# Substitutions in a minibinder against XoxI

The target is XoxI from Nocardiaceae.

Target sequence: MSVKMTINESKRYSVSAEQIWKLCGAPGEIENWLPAVEKSWMEGDVRYAELAGGAGQARERVTEHDDAGHYYVYDYLDGPLVLKSFSSRFAVVPTADGGSEILWTAEFAADDESEGTELAGAVTGMYQGGLENIADVLGSVQS

Starting binder sequence: SKKKKEIRKLFRKFMREVKKEMYKMNFVIVALLNKAKKNGGDEEVVEEVREIIIEQLRDFGKFVREKFREFRREVQEVLNQ

The two are predicted to dock like this:
């Protein structure tokens, strides 16, 4: 029986949404801040990502990319994880204190709840690692 | 004390770096287990995956030891002030 999994990760930063977007807003440059990705590039609207540890290559189609709105949306085409009907949104919003918040959400289908929970855990951890690493990359930028 | 507070900051830095590496390793291990599943549990593929997972665990151990040595050096510098 197929199950739907959702992922909702977020993190606040002391730097502006524009500063976050400079680092994160080009989907093909995700290697600059996501530890699980060793190399990334775009071929048309498809992001290629060489994953760490010899885990293989992932391909994702960017379906929306809005630089003014600071978000992009992408679908998983294929890769080492079996992620069915996977869609994800990466967005940056300003916060009232002049900082920002990244909202990184995803959903996908799995064959059963046990497999879905394991896959969702791996993706969640990858997102959490990336969000934490962004703080390290930009942590002292504003002093 | 000031030194105690600084050492705690160094420990938190160490722990944060380890956590990031652990998240990466876990992602890789799950991807490798998915590879074995895609191949229907073929004995040769399962053995290959097992060997790579062991290597990932060894590499993680090496990373942690190296980061702990860095932490210890930083602590010694604080204590020598």
């Amino acid at each position: 029986m197929s199950v739907k999994m959702t992922i909702n990760e977020s993190k606040r930063y002391s730097v502006s949404a524009e500063q976050i977007w400079k680092l994160c807003g080009a989907p093909g440059e995700i290697e600059n801040w996501l530890p699980a990705v060793e190399k990334s590039w775009m071929e048309g609207d498809v992001r290629y990502a060489e994953l760490a540890g010899g885990a293989g290559q992932a391909r994702e189609r960017v379906t929306e990319h809005d630089d003014a709105g600071h978000y992009y949306v992408y679908d998983y085409l294929d890769g080492p994880l079996v992620l069915k009907s996977f869609s994800s949104r990466f967005a940056v919003v300003p916060t009232a204190d002049g900082g920002s918040e990244i909202l990184w959400t995803a959903e996908f289908a799995a064959d059963d709840e046990s497999e879905g929970t394991e896959l969702a855990g791996a993706v969640t951890g990858m997102y959490q690692g990336g969000l934490e690493n962004i703080a390290d990359v930009l942590g002292s930028v504003q002093s | 004390s000031k030194k105690k507070k600084e050492i705690r900051k160094l420990f938190r830095k160490f722990m944060r770096e380890v956590k990031k590496e652990m998240y990466k390793m876990n992602f890789v291990i799950v991807a490798l287990l998915n590879k074995a599943k895609k191949n229907g549990g073929d004995e040769e593929v399962v053995e290959e995956v097992r060997e790579i997972i062991i290597e990932q665990l060894r590499d993680f151990g090496k990373f942690v030891r190296e980061k702990f040595r860095e932490f210890r050096r930083e602590v010694q510098e604080v204590l020598n002030q």

All structures and binding effects here were computed, not measured, and may be mistaken.

## Trial 1: asparagine 26 to isoleucine

Asn26, in the binder's first helix, only grazed the target's Ala122. With isoleucine there, the design ranked about the same, and the starting design stayed. Ile26 found no lasting contact, suggesting a peripheral position.

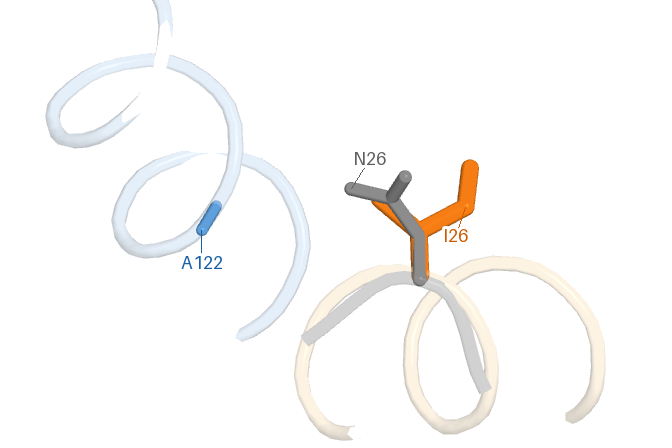
Asparagine 26 to isoleucine near Ala122, with the old side chain gray, the new one orange and target residues blue. Each close-up shows one of several predicted models, with close polar atoms joined by dashes; a bond that most other predictions lack is treated as absent in the text.

## Trial 2: phenylalanine 27 to tyrosine

The binder's Phe27 lay against a hydrophobic patch formed by the target's Ala36, Leu51, Leu81, Ala122 and Met126. Tyrosine was predicted to be tolerated but was not adopted. It kept all these partners except Ala36, so the shared aromatic ring probably did most of the work.

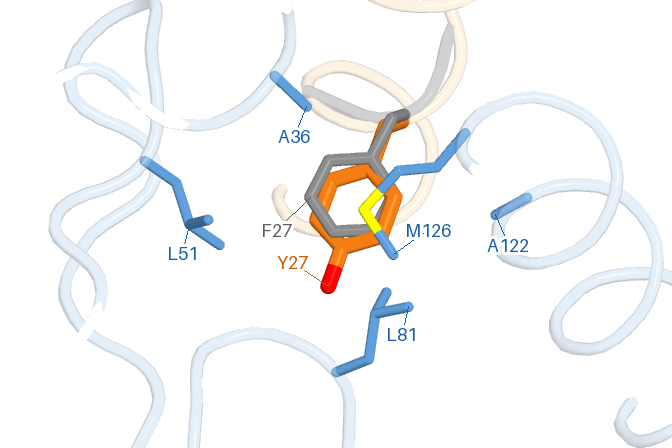
Phenylalanine 27 to tyrosine among the target's Ala36, Leu51, Leu81, Ala122 and Met126.

## Trial 3: lysine 38 to leucine

The binder's Lys38 hydrogen-bonded to the target's Gly79 backbone and rested against its Val82. Leucine left predicted binding essentially unchanged and was set aside. It still touched Val82, and the lost hydrogen bond was apparently dispensable.

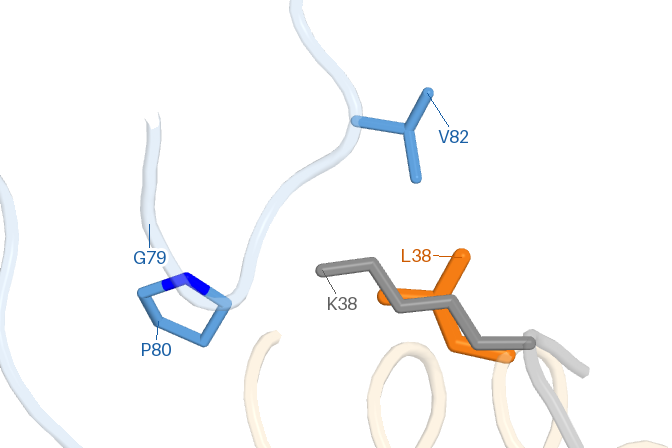
Lysine 38 to leucine beside the target's Gly79, Pro80 and Val82.

## Trial 4: arginine 16 to lysine, tyrosine 23 to phenylalanine

The binder's Arg16 formed a salt bridge with the target's Asp136. Its Tyr23 lay along the same target helix at Gly125, Gln128 and Gly129, hydrogen-bonding to Gln128. The pair ranked level with the starting design, which remained. Lys16 merely brushed the target's Glu132, while Phe23 kept the packing without the hydrogen bond. Covering the flat, glycine-rich surface probably mattered more than the hydroxyl.

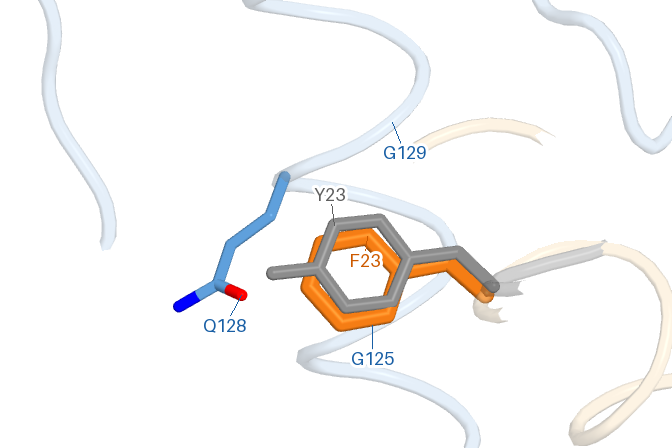
Tyrosine 23 to phenylalanine over the target's Gly125, Gln128 and Gly129.

## Trial 5: lysine 20 to leucine, tyrosine 23 to phenylalanine

The same change to Tyr23 was paired with replacing the binder's Lys20, which touched the target's Glu132, hydrogen-bonded to Asn133 and formed a salt bridge with Asp136. This design ranked far lower and was discarded. The model could no longer place the binder reliably. Since Phe23 had been tolerated in trial 4, suspicion fell on putting leucine against an acidic, polar surface, though that substitution was never tested alone.

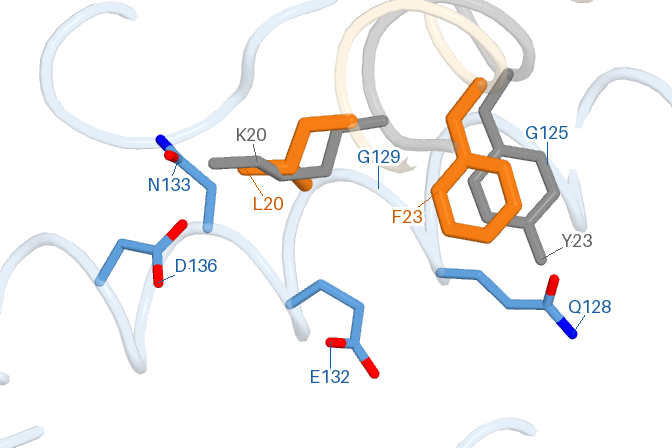
Lysine 20 to leucine and tyrosine 23 to phenylalanine along the target's Gly125, Gln128, Gly129, Glu132, Asn133 and Asp136.

## Trial 6: isoleucine 52 to lysine

Ile52, in the binder's second helix, had no persistent contact with the target. Lysine was predicted to strengthen binding greatly, and this became the best design so far. Lys52 met the target's Gly54 and hydrogen-bonded to its backbone, while the binder's Leu32 gained contact with the target's Ala55. A polar side chain probably suited this loop's exposed backbone better than a hydrophobic one.

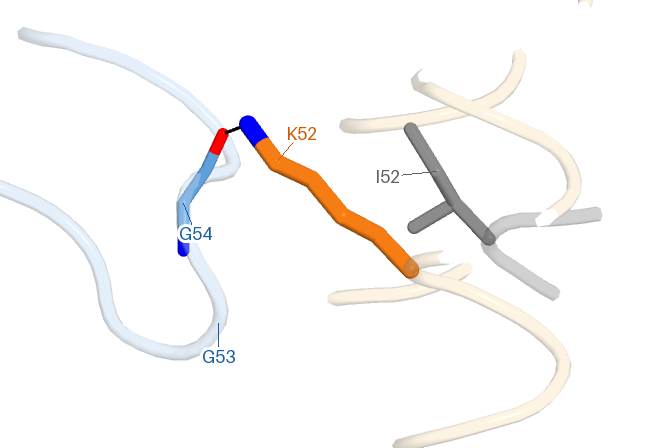
Isoleucine 52 to lysine near the target's Gly53 and Gly54.

## Trial 7: lysine 24 to phenylalanine

The binder's Lys24 leaned on the target's Pro35 and Ala36. With phenylalanine, the design was predicted to bind much worse and was dropped. The ring kept both contacts and added Ala52, but the binder's Val28 and Leu32 lost the target's Ala52 and Ala55, respectively. The rigid ring may have displaced its neighbors from that loop.

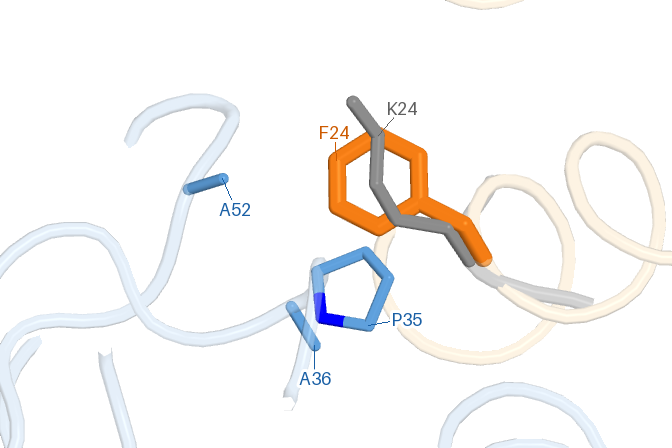
Lysine 24 to phenylalanine beside the target's Pro35, Ala36 and Ala52.

## Trial 8: lysine 52 to asparagine

The binder's Lys52 touched the target's Gly54 and hydrogen-bonded to its backbone. Asparagine made little difference to the ranking, and lysine was retained. Asn52 only skimmed Gly53 and Gly54, so the gain in trial 6 may have owed more to replacing isoleucine with a polar residue than to one hydrogen bond.

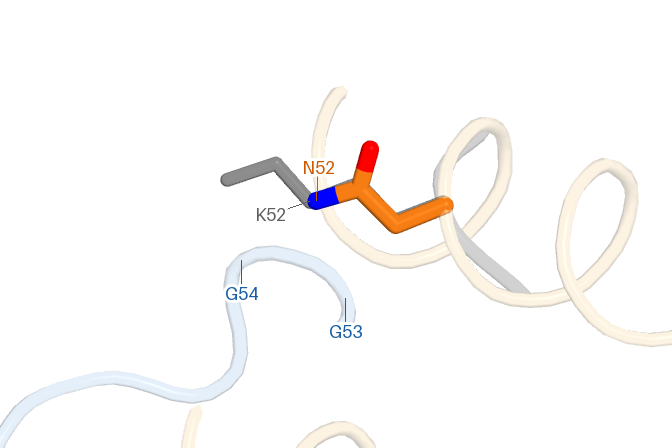
Lysine 52 to asparagine near the target's Gly53 and Gly54.

## Trial 9: phenylalanine 27 to leucine, leucine 32 to isoleucine

The binder's Phe27 covered the hydrophobic patch, and its Leu32 touched the target's Ala55. Together the substitutions were predicted to be severely damaging, and neither was kept. Leu27 reached only the target's Leu81, and Ile32 had no stable partner. Both remained hydrophobic, so size and shape were the likely problem, though their effects could not be separated.

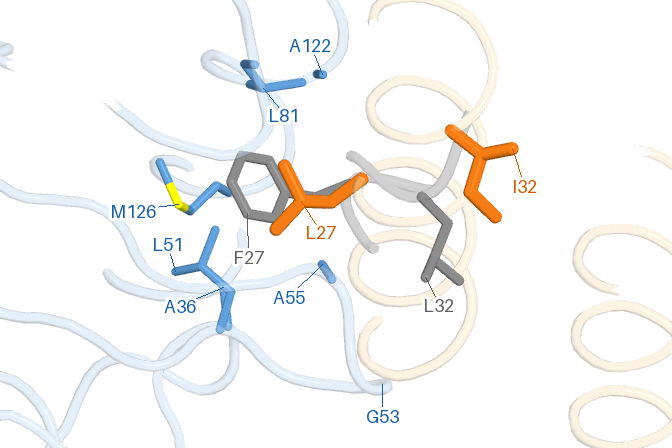
Phenylalanine 27 to leucine and leucine 32 to isoleucine with the target's Ala36, Leu51, Ala55, Leu81, Ala122 and Met126.

## Trial 10: lysine 35 to tyrosine

The binder's Lys35 made glancing contact with the target's Gly54, Ala55 and Pro80. The model found the tyrosine variant about as likely to bind, and it was not taken forward. Tyr35 just brushed Pro80, apparently finding little surface for its ring.

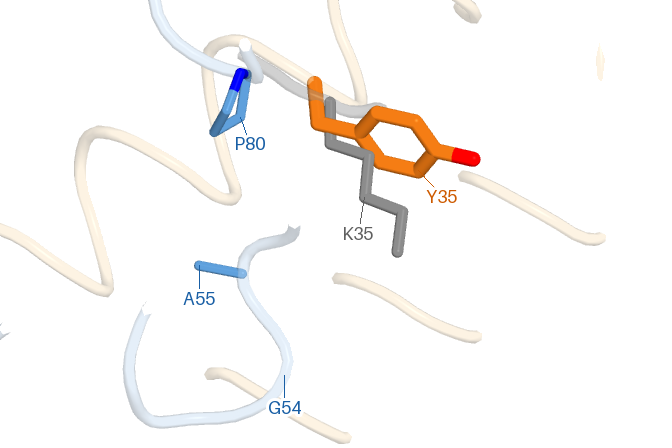
Lysine 35 to tyrosine near the target's Gly54, Ala55 and Pro80.

## Trial 11: valine 28 to tryptophan, lysine 38 to leucine

The binder's Val28 sat against the target's Ala52 and Gly53, and its Lys38 engaged the target's Gly79 and Val82. The combination ranked much lower and was rejected. Trp28 hydrogen-bonded to the Gly53 backbone and touched Ala55, and Leu38 kept Val82, but the binder's Phe27, Leu32 and Asn34 lost packing contacts. Leu38 had been tolerated in the starting design, making tryptophan's bulk the likelier cause.

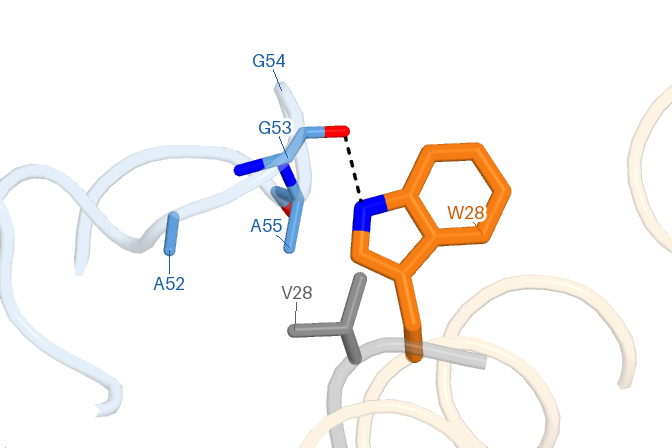
Valine 28 to tryptophan beside the target's Ala52, Gly53, Gly54 and Ala55.

## Trial 12: leucine 32 to threonine

The binder's Leu32 rested on the target's Ala55. Threonine was predicted to weaken binding sharply, so leucine stayed. Thr32 made no sustained contact, and packing loosened at the binder's Phe27 and Val28, despite new salt bridges from its Lys38. Like isoleucine, threonine branches close to the backbone and may have lacked leucine's reach.

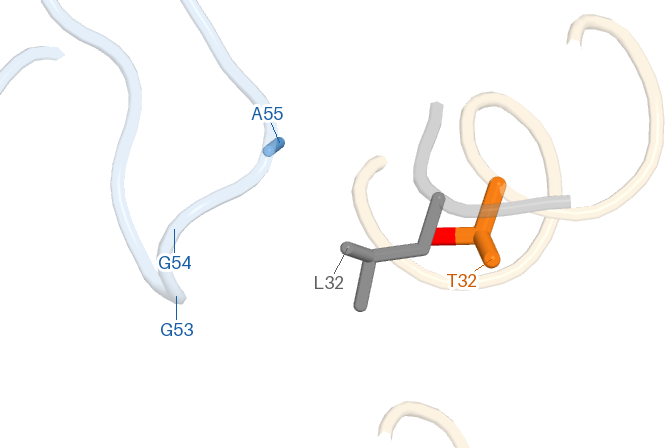
Leucine 32 to threonine near the target's Gly53, Gly54 and Ala55.

## Trial 13: arginine 16 to histidine, phenylalanine 27 to tyrosine

In the best design so far, Arg16 formed salt bridges with the target's Glu132 and Asp136, and Phe27 occupied the hydrophobic patch. The double variant was far less likely to bind, by the model, and was abandoned. His16 touched both acids and hydrogen-bonded to Asp136 but formed no salt bridge, while Tyr27 again missed the target's Ala36. The binder's Glu17 also came close to the like-charged Asp136. Losing positive charge was a plausible cause, although tyrosine may have contributed.

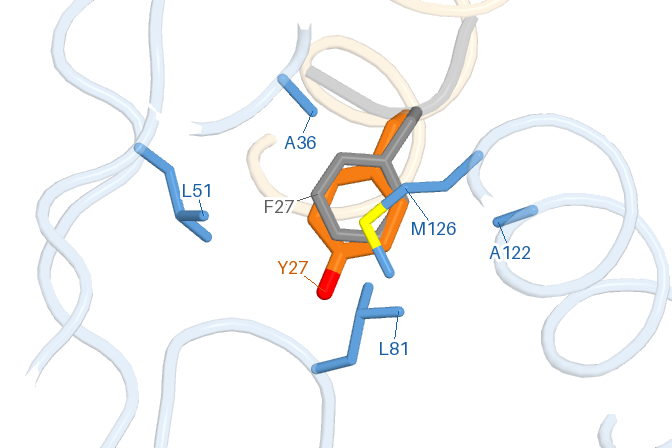
Phenylalanine 27 to tyrosine against the target's Ala36, Leu51, Leu81, Ala122 and Met126.

## Trial 14: lysine 24 to glutamate

The binder's Lys24 touched the target's Pro35 and Ala36. Reversing its charge lowered the ranking, and lysine stayed. Glu24 held only Pro35, and the binder's Lys52 lost its hydrogen bond to the target's Gly54. Lysine's long, flexible chain may have fitted better than either replacement tried; the contacts showed no direct role for charge.

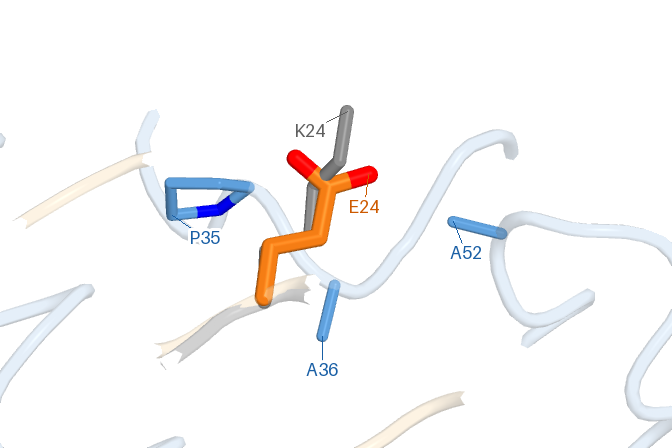
Lysine 24 to glutamate beside the target's Pro35, Ala36 and Ala52.

## Trial 15: phenylalanine 27 to leucine, glutamine 56 to histidine

The binder's Phe27 spanned the hydrophobic patch, while Gln56, in its second helix, grazed the target's Gly53. The pair was predicted to bind worse and was not kept. His56 touched Gly53 and hydrogen-bonded to its backbone, but Leu27 again reached only the target's Leu81. The lost aromatic packing probably outweighed any gain.

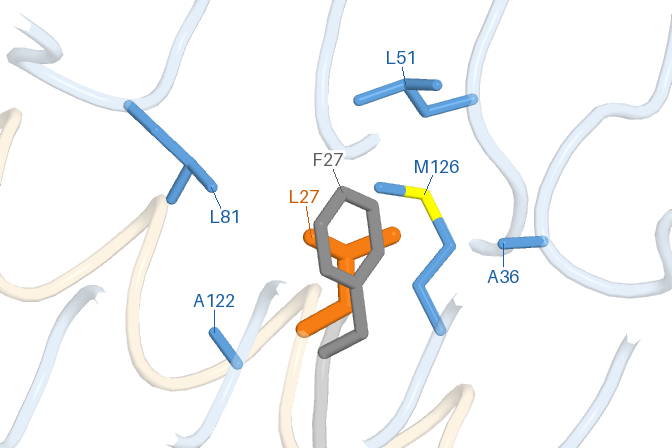
Phenylalanine 27 to leucine among the target's Ala36, Leu51, Leu81, Ala122 and Met126.

## Trial 16: arginine 16 to alanine, valine 30 to methionine

The binder's Arg16 paired with the target's Glu132 and Asp136, and its Val30 touched the target's Ala122. These substitutions were predicted to weaken binding and were dropped. Met30 extended to the target's Leu81 and Glu118 as well, but Ala16 lost contact. The missing charge may again have mattered; methionine's own effect remained unknown.

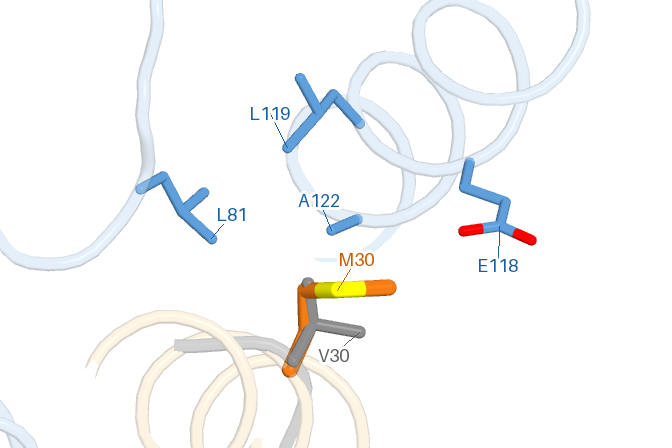
Valine 30 to methionine near the target's Leu81, Glu118, Leu119 and Ala122.

## Trial 17: asparagine 26 to glutamine, phenylalanine 27 to tyrosine

The binder's Asn26 skimmed the target's Ala122, next to Phe27 on the hydrophobic patch. The variant ranked lower, leaving the best design so far unchanged. Gln26 made only faint contacts, and Tyr27 missed the target's Ala36. The binder's Leu32 lost the target's Ala55, and its Lys52 lost the hydrogen bond to Gly54. Tyrosine may have fitted less well once that loop was engaged, but neither substitution was isolated in this design.

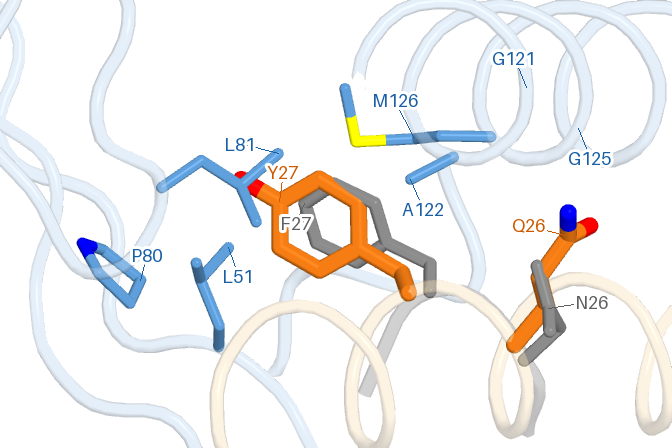
Asparagine 26 to glutamine and phenylalanine 27 to tyrosine with the target's Leu51, Leu81, Gly121, Ala122, Gly125 and Met126.

## Trial 18: valine 28 to isoleucine, asparagine 34 to glycine

The binder's Val28 touched the target's Ala52 and Gly53, while its Asn34 lay against the target's Leu81 and hydrogen-bonded to the Val82 backbone. The pair was predicted to be advantageous and gave the new best design so far. Ile28 kept Ala52, and Gly34 scarcely met the target's Pro80. The binder's Val30 gained the target's Leu81, and its Lys38 formed a salt bridge with the target's Asp78. Removing a side chain may have let the helix settle against this loop, but neither substitution could be credited alone.

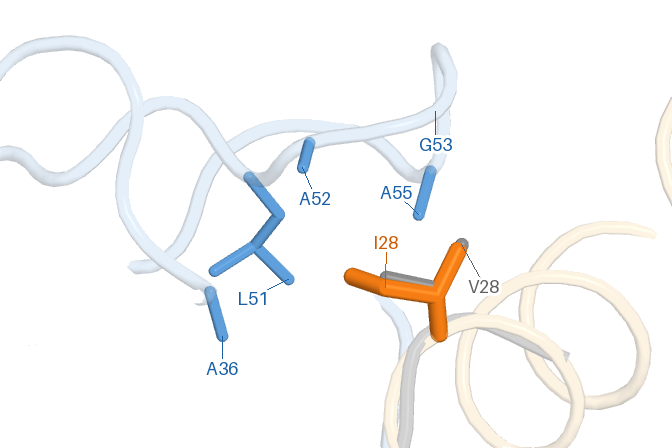
Valine 28 to isoleucine near the target's Ala36, Leu51, Ala52, Gly53 and Ala55.

## Trial 19: alanine 31 to isoleucine

The binder's Ala31 sat against the target's Pro80. With isoleucine, the design ranked far lower, so alanine was retained. Ile31 added the target's Ala55 and Leu81, but the binder's Val30 lost Leu81, its Leu32 lost Ala55, and its Lys35 lost a hydrogen bond to the target's Gly54. The larger side chain probably acted as a wedge.

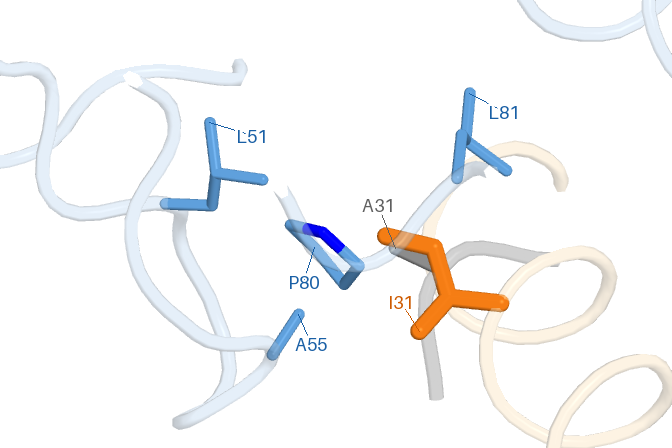
Alanine 31 to isoleucine among the target's Leu51, Ala55, Pro80 and Leu81.

## The resulting design

The best design overall came from trial 18 and carried isoleucine 52 to lysine, valine 28 to isoleucine and asparagine 34 to glycine. It ranked far higher than the starting design, with a confidently predicted interface.

Final binder sequence: SKKKKEIRKLFRKFMREVKKEMYKMNFIIVALLGKAKKNGGDEEVVEEVREKIIEQLRDFGKFVREKFREFRREVQEVLNQ

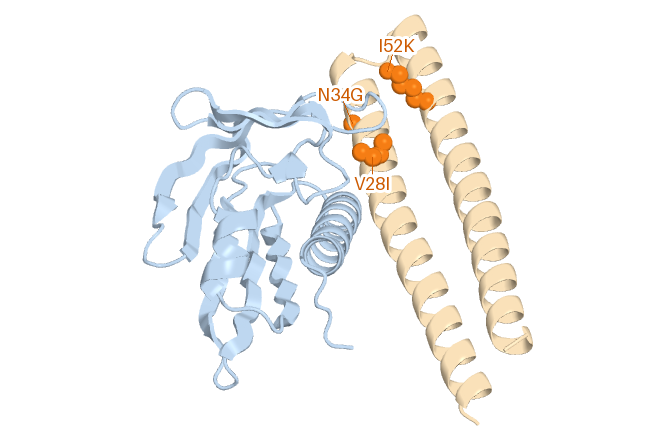
The whole final complex, with the target pale blue, the binder pale orange and the side chains that differ from the start as orange spheres.

## What the target wants from a binder

The predictions favored an aromatic ring at binder position 27, preferably phenylalanine, over the target's Ala36, Leu51, Leu81, Ala122 and Met126. Along the target's Gly125 to Asp136 helix, they favored an aromatic residue at binder position 23 and positive charges at 16 and 20, though that evidence came from paired substitutions.

Against the target's loops, the favored binder residues were lysine at 24, a modest aliphatic residue at 28, alanine at 31, leucine at 32 and a polar residue at 52. Glycine at 34 was favored together with isoleucine at 28. Positions 26, 35 and 38 tolerated the single substitutions tried.

The predictions argued against bulky rings at binder positions 24 and 28, glutamate at 24, a larger residue at 31, leucine at 27, threonine or isoleucine at 32, and losing the positive charges. Extra contacts from one side chain did not help when its neighbors lost theirs.